Q: The target is peroxisomal membrane protein 11A from Culicoidea: MDIVIKLNSQTVGKDKVARLCQYSCRALWASKDGSGSIETVQLLKHIESILSSFRKLLRFGKGFEVLYSATAGLKLKELSAQLFITLGKIASGLFLLADHVVWLSRSGINKNINTNKWVDRSNRFWLISILFNLCRDVQELYRLFVYYSRSNIRNLQRTLYAVYRENKPLLVDTIKNVCDVFIPLNGLGILPVSNQTIGLLGAISSLMGLLPLVYPRLKF

The starting binder is this nanobody, numbered sequentially like the target: QVQLQESGGGSVQAGGSLKLSCAASGRTFSSLIIGWFRQAPGQDREFVATINVLGGTDYADSVKGRFTISRDNAKNTGYLQMNSLKPEDTAVYYCAANEDESYEFFFGELYWGQGTQVTVSS

Folding the sequences together gives this model.
């Protein structure tokens, strides 16, 4: 098990770089759409599609790993916030499994798959995962605001600075999840957001994922 | 779920060396990012060094070149080799760990050890 986890963790950096490139391409072609550079827009859309497909393949099999890791969380020592993490992992694993099915369909390996239905399922599981993660983030932020209220910190900027100094991983995770939540909402048709905005949000989220890999102290 | 126990602290003369160990009890040490922090009396806890699951390291400027962080996943143990110790390095040293998420979750559970005293005398 440890060998399998180690091998998969080596691909995290590649996934995050590809994700940053993917959403940067989307922001760029969306900003140039209608500008008269049709060849550039089509090239950027093609690069986005290739990177999206590459990431699905790169993560192939990871859905089972994530679901397995969630079984450890079912032995919760603390009910509330630990439950959000566990349910988030389950939803993320189901998202990745649906994403594996989408990749099989688009690659032509199994032509009997209803691609649109599985894309919809993938977006729903991803959204559910993000919402559970945000619940955890909000719960921890609430606890911090209560803590700093005991010390008579009443200025929002001073509170945010204190949270930054003591809880960098929470802030990085919160920014990532706030940016990400718009993407499946847009993909499901629930929240219409421009392609340029989605590209920018995805790029910011990807940077939040890369920062702890480049600057490991951000995990503390 | 993860318990961290530091060892290897003690007293040493300036210019000496110490090696701190952080033994983890838990299932998935190899999935943890390991960090070392220190706290001198009356001071805030200060970052010292960290090592992630990919082997990437980061050091505070005050210890760069003198301290080396490492890990042995087979022994579920992280290490901090401290060379050329100065009296300013006197502090309680804490081991910390977090899940180094290999998938889309950053936020994990942050674990702290009990601390080990390091004293560097002139």
């Amino acid at each position: 098990m440890d060998i399998v986890i180690k091998l998969n963790s080596q691909t995290v950096g590649k996934d995050k770089v590809a994700r940053l490139c993917q959403y940067s391409c989307r922001a760029l072609w969306a900003s140039k759409d209608g500008s008269g550079s049709i060849e550039t827009v089509q090239l950027l859309k093609h690069i986005e599609s290739i990177l999206s497909s590459f990431r699905k393949l790169l993560r192939f099999g990871k859905g089972f790993e994530v679901l397995y890791s969630a079984t450890a969380g079912l032995k919760l020592k603390e009910l509330s916030a630990q439950l959000f993490i566990t349910l988030g992992k389950i939803a993320s694993g189901l998202f990745l499994l649906a994403d594996h099915v989408v990749w099989l369909s688009r690659s032509g390996i199994n032509k009997n798959i209803n691609t649109n239905k599985w894309v919809d399922r993938s977006n729903r599981f991803w959204l559910i995962s993000i919402l559970f993660n945000l619940c955890r983030d909000v719960q921890e932020l609430y606890r911090l605001f209560v803590y700093y209220s005991r010390s008579n910190i009443r200025n929002l900027q001073r509170t945010l600075y204190a949270v930054y100094r003591e809880n960098k991983p929470l802030l990085v995770d919160t920014i990532k999840n706030v940016c990400d939540v718009f993407i499946p909402l847009n993909g499901l048709g629930i929240l219409p957001v421009s392609n340029q905005t989605i590209g920018l949000l995805g790029a910011i989220s990807s940077l939040m994922g890369l920062l702890p890999l480049v600057y490991p102290r951000l995990k503390f | 779920q993860v318990q961290l126990q530091e060892s290897g602290g003690g007293s040493v003369q300036a210019g000496g060396s110490l090696k701190l160990s952080c033994a983890a009890s838990g299932r998935t040490f190899s999935s943890l990012i390991i960090g070392w922090f220190r706290q001198a009396p009356g001071q805030d806890r200060e970052f010292v060094a960290t090592i992630n699951v990919l082997g990437g390291t980061d050091y505070a400027d005050s210890v760069k070149g003198r301290f080396t962080i490492s890990r042995d996943n087979a022994k579920n143990t992280g290490y901090l080799q401290m060379n050329s110790l100065k009296p300013e390095d006197t502090a309680v040293y804490y081991c910390a760990a977090n899940e180094d998420e290999s998938y889309e979750f950053f936020f994990g559970e942050l674990y702290w050890g009990q601390g080990t005293q390091v004293t560097v005398s002139s």

A: All structures and binding effects discussed here are predictions, not measurements.

Q: Is G56F predicted to strengthen or weaken the complex?

A: Strengthen it, so this becomes the baseline. In the binder's CDR2, G56 only grazes target P216, whereas phenylalanine packs against I3, K6, L7, L213, V214 and P216. The pose shifts and binder D58 loses its salt bridge to target R217, but covering this largely hydrophobic patch probably outweighs that.

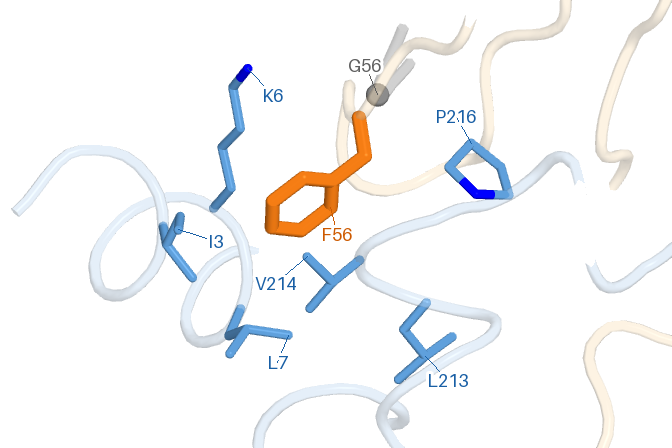
G56F beside target I3, K6, L7, L213, V214 and P216, with the old side chain gray, the new one orange and the target's residues blue. Only one of the repeated predictions is pictured each time, with dashes for its possible hydrogen bonds; the description keeps to bonds found in a majority of the models.

Q: Which direction does the computed affinity move with F105S?

A: It stays about level, and the baseline stands. This CDR3 phenylalanine rests on target G88, K89, S92 and N133. Serine gives that up and makes a backbone hydrogen bond to target K219, so the ring seems dispensable.

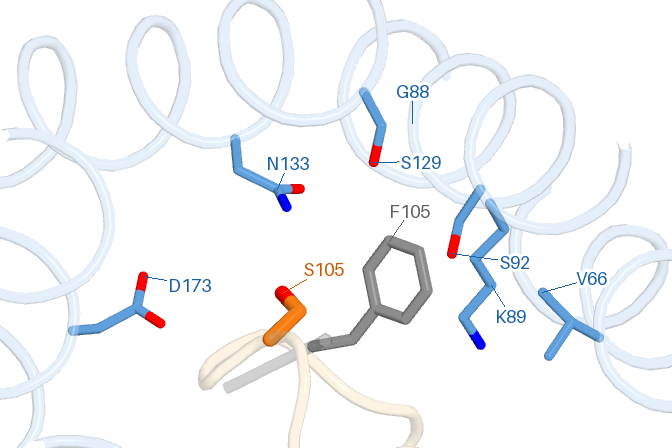
F105S with target G88, K89, S92 and N133.

Q: What would you anticipate for binding with N98G/F105Y/E109H?

A: Essentially no predicted change, so none is kept. In CDR3, G98 loses asparagine's hydrogen bond to the target K219 backbone, Y105 packs against K219 instead of the patch around K89, and H109 touches target L76 instead of A72. Losses and gains may cancel.

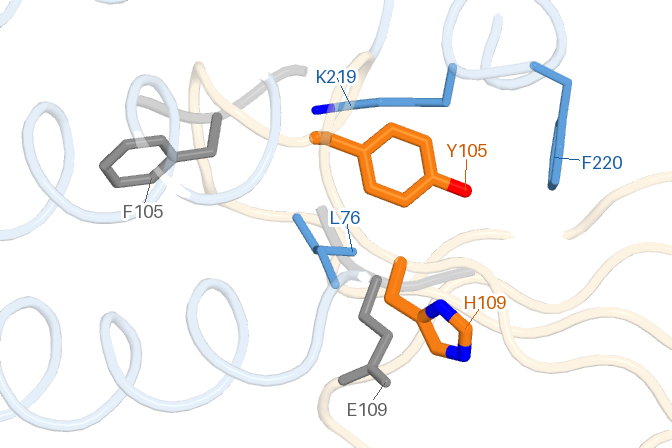
F105Y and E109H near target L76, K219 and F220, with the old binder laid onto the new pose.

Q: In your view, does T50W/F105E/F106Y push the modelled affinity up or down?

A: Far down, and the variant is dropped. In the baseline, CDR2's T50 sits against target P216, R217 and F220, F105 against the K89 patch, and CDR3's F106 against P169, L170 and D173. The variant has no reliable placement, so its contacts cannot be read. Tryptophan might crowd the threonine's site, but no single replacement can be blamed.

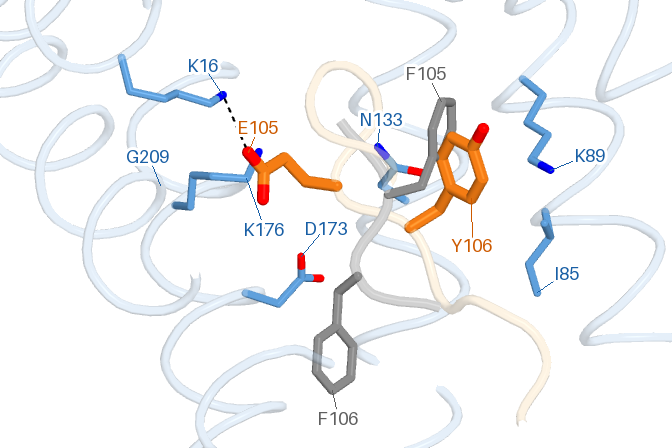
F105E and F106Y with target K16, I85, K89, N133, D173 and K176.

Q: Does D58Y cost us anything in predicted binding?

A: Yes, binding is lost, so D58 stays. Both side chains at this CDR2 position lie against target P216 and R217, but with tyrosine, binder T50 loses touch with R217. A small acid may suit the arginine's surroundings better than a bulky ring.

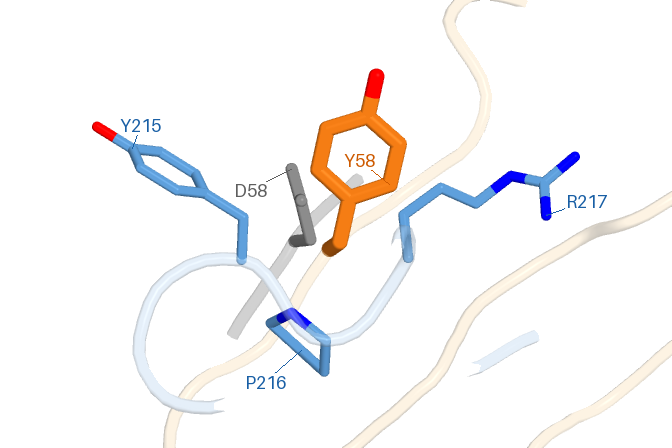
D58Y with target Y215, P216 and R217.

Q: Is Y59L expected to bind more strongly or more weakly than the baseline?

A: About on par, and it is not adopted. CDR2's Y59 only brushes target R217, and leucine makes no lasting contact, so there seems little to lose.

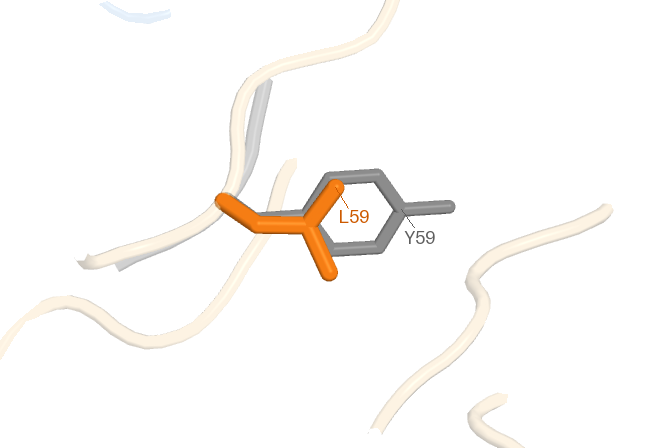
Y59L, with no target residue close enough to be drawn.

Q: Does F107G strengthen or weaken the modelled complex?

A: Neither, so F107 remains. The CDR3 ring packs against target R136, E140 and L170, while glycine just skims L76 and I85. The contacts do not explain why removing the ring costs so little.

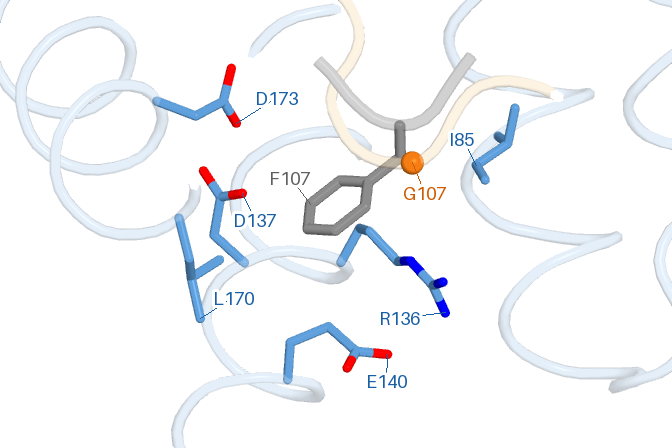
F107G with target I85, R136, E140 and L170.

Q: Where does the predicted affinity go with I33L/F56R/L110Y?

A: Downward, so the baseline holds. CDR1's L33 keeps target K219 and F220 but loses P216. CDR3's Y110 still meets F220 and adds a hydrogen bond to the K219 backbone. R56 bonds to the target V214 backbone, but gives up packing on K6, L7 and L213 and brings positive charge near K6. That mismatch is a plausible cause, though it is not isolated.

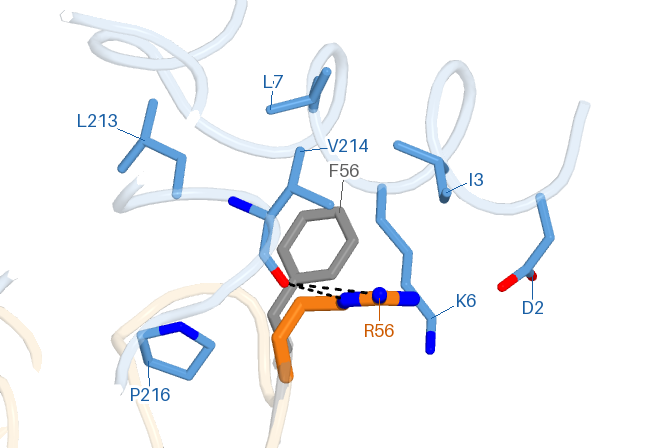
F56R with target I3, K6, L7, L213, V214 and P216.

Q: If you tried N98R/D100E/F105S, what would you expect for binding?

A: A predicted improvement, and all three CDR3 replacements enter the baseline. R98 keeps the hydrogen bond to the target K219 backbone. E100 packs against target L213, where aspartate only grazed K219, and S105 trades ring packing for a backbone hydrogen bond to target N133. The pose shifts, with binder E104 gaining a salt bridge to target R55 and binder F106 leaving its patch. F105S alone was neutral, so the gain probably needs one or both of the others.

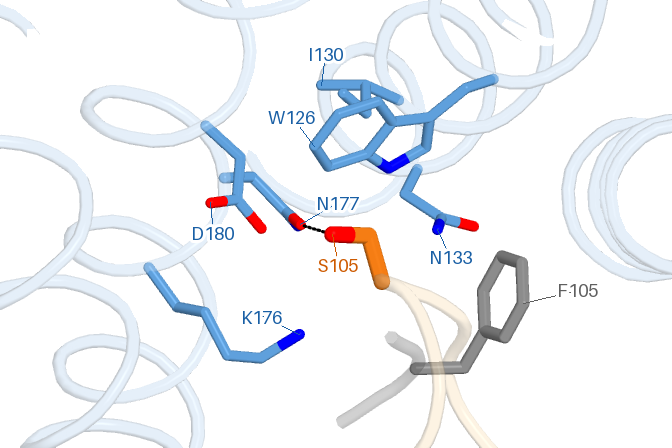
F105S near target W126, I130, N133 and K176, with the old binder laid onto the new pose.

Q: What is your opinion of I34W/V53Y/Y103L: computed affinity up or down?

A: Down, and it is set aside. CDR1 position 34 hardly reaches target F220 with either residue. CDR2's Y53 packs against target Q10 but loses valine's backbone hydrogen bond to it. CDR3's L103 touches target S92, abandoning tyrosine's contacts with D15, R59 and K62. Either loss could contribute.

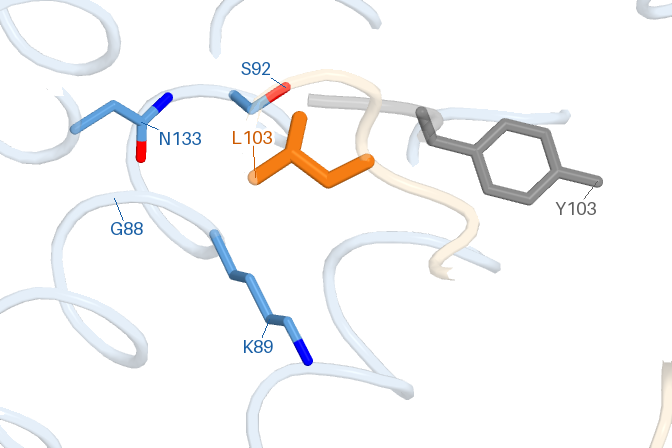
Y103L near target G88, K89, S92 and N133, with the old binder laid onto the new pose.

Q: Is there an expected binding cost to R27H/G35S/G55I?

A: Yes, so none is carried forward. In CDR1, H27 loses arginine's faint contact with target S69 and A72, while S35 now packs against F220. CDR2 position 55 only brushes target K6 either way. These small changes explain little, though farther off binder E104 loses its salt bridge and S105 its hydrogen bond.

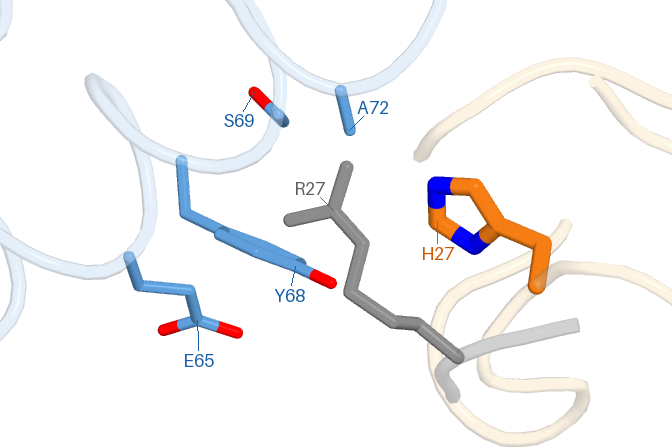
R27H with target E65, Y68, S69 and A72.

Q: Is the L110I variant a stronger or weaker binder in the predictions?

A: Neither, and the baseline is unchanged. Both hydrophobic side chains at this CDR3 position pack against target F220. The same bonds from binder E104 and S105 disappear here too, so they are probably not essential.

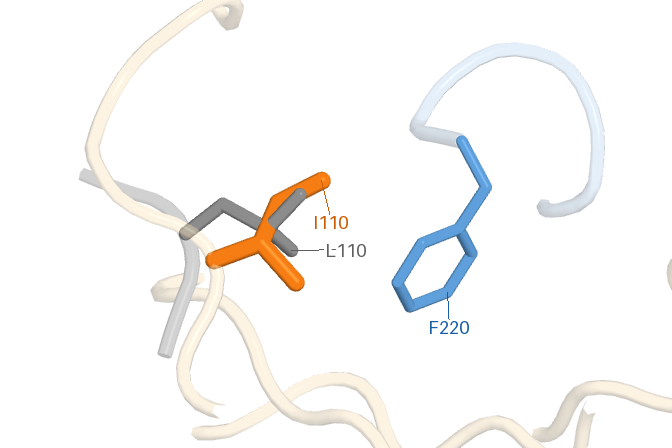
L110I with target F220.

Q: Does V53T/S102D/L110I make the computed complex stronger or weaker?

A: Stronger, and this is the new baseline. CDR3's S102 barely reached target K16, whereas aspartate forms a salt bridge with K89. T53 loses the backbone hydrogen bond to target Q10, and I110 stays on F220. The pose shifts, bringing binder R98 against target K219 and F220. The new charge pair is a plausible contributor, but it is not tested alone.

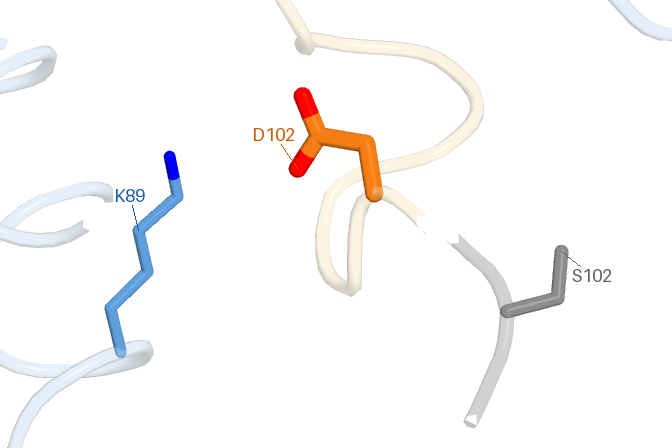
S102D with target K89, with the old binder laid onto the new pose.

Q: Which way does the modelled affinity move with Y103F/F106L/F107L?

A: Hardly at all, so the baseline stays. In CDR3, F103 packs against target K62 and V66, where tyrosine skimmed S92 and N133. The leucines replace rings that covered the region around target R136, P169, L170 and D173. They cover much of it too and add backbone hydrogen bonds to D173 and R136, suggesting that aromatics are optional here.

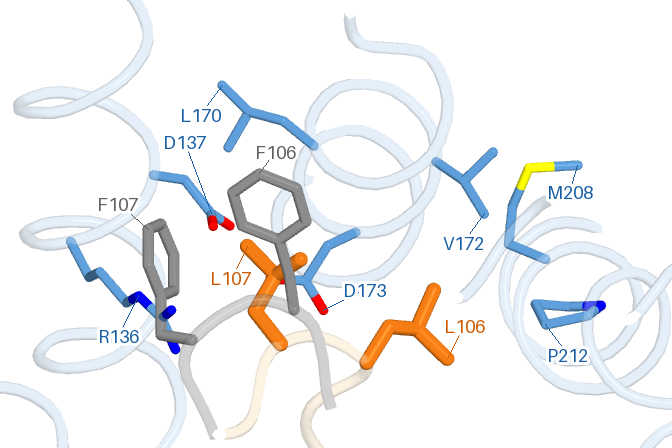
F106L and F107L with target R136, L170, V172, D173 and P212.

Q: What outcome would you anticipate from I33V/G55D/R98E?

A: A predicted decline, so it is not kept. The shorter V33 holds target F220 but loses K219, while D55 preserves glycine's backbone hydrogen bond to target K6. E98 still touches K219 but lacks arginine's bond to its backbone and the packing on F220. A looser hold on the target's tail may be responsible, despite the seemingly complementary charges.

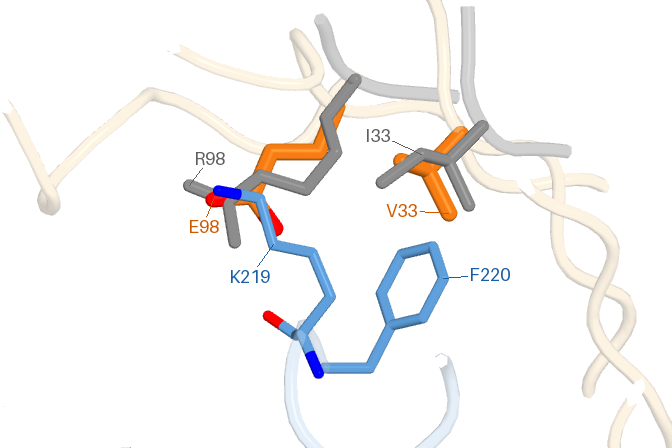
R98E and I33V with target K219 and F220.

Q: Would you say T53Y pushes the predicted affinity up or down?

A: Sharply down, so T53 stays. Threonine scarcely meets target Q10, while tyrosine packs against Q10 and V12. However, neighboring binder L54 loses target K6 and L7, and binder R98 loses its packing on K219. The ring probably displaces more useful contacts, which fits the earlier decline in the variant containing V53Y.

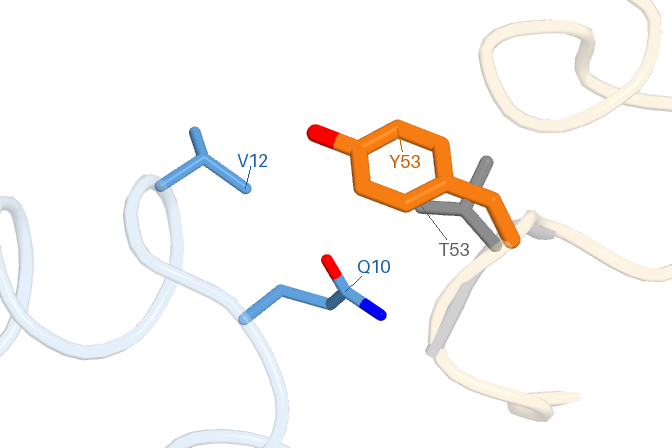
T53Y with target Q10 and V12.

Q: Does F107W cost anything in computed binding?

A: No, binding holds, and the baseline keeps F107. Both rings pack against target I85, R136, D137, E140 and L170. Tryptophan adds a hydrogen bond to D137 without evident benefit, consistent with this position's tolerance of glycine and leucine.

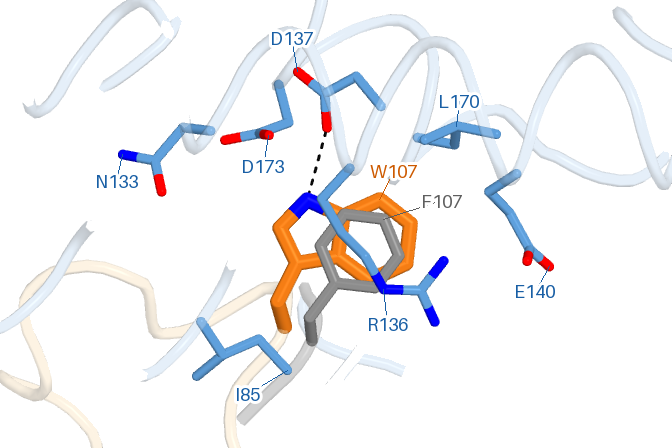
F107W with target I85, R136, D137, E140 and L170.

Q: Which design comes out best overall?

A: The one carrying V53T/G56F/N98R/D100E/S102D/F105S/L110I. It is predicted to bind far better than the start, with a confidently modelled interface.

Its sequence is: QVQLQESGGGSVQAGGSLKLSCAASGRTFSSLIIGWFRQAPGQDREFVATINTLGFTDYADSVKGRFTISRDNAKNTGYLQMNSLKPEDTAVYYCAAREEEDYESFFGEIYWGQGTQVTVSS

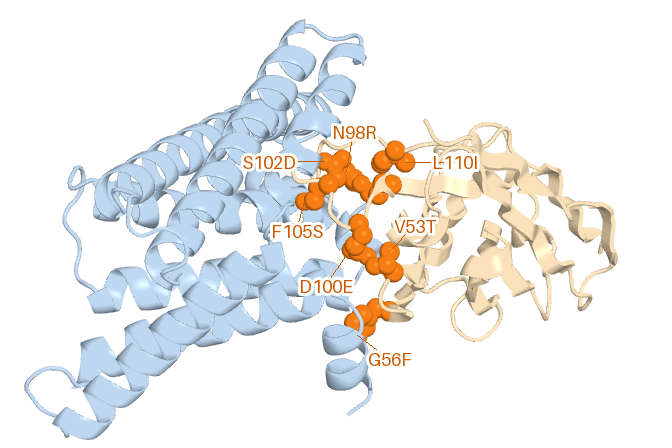
The whole final complex, target pale blue and binder pale orange, with side chains that differ from the start as orange spheres.

Q: What does this target want from a binder?

A: The predictions most clearly favor a large hydrophobic side chain at binder position 56, where phenylalanine covers target I3, L7, L213, V214 and P216. They also favor a close hold on the target's tail: binder I33, F37, T50 and isoleucine or leucine at 110 surround F220, D58 lies along R217, and R98 bonds to the K219 backbone. Acids in CDR3 appear to suit the target's lysines, with E100 pairing with K219, E101 with K62 and D102 with K89, though none is tested alone. Binder positions 59, 105 and 107 tolerate smaller side chains.

The predictions argue against tyrosine at binder position 53, where valine or threonine fits, and at 58. Tryptophan at 50, arginine at 56 and glutamate at 98 are also suspect, but each appears only alongside other replacements.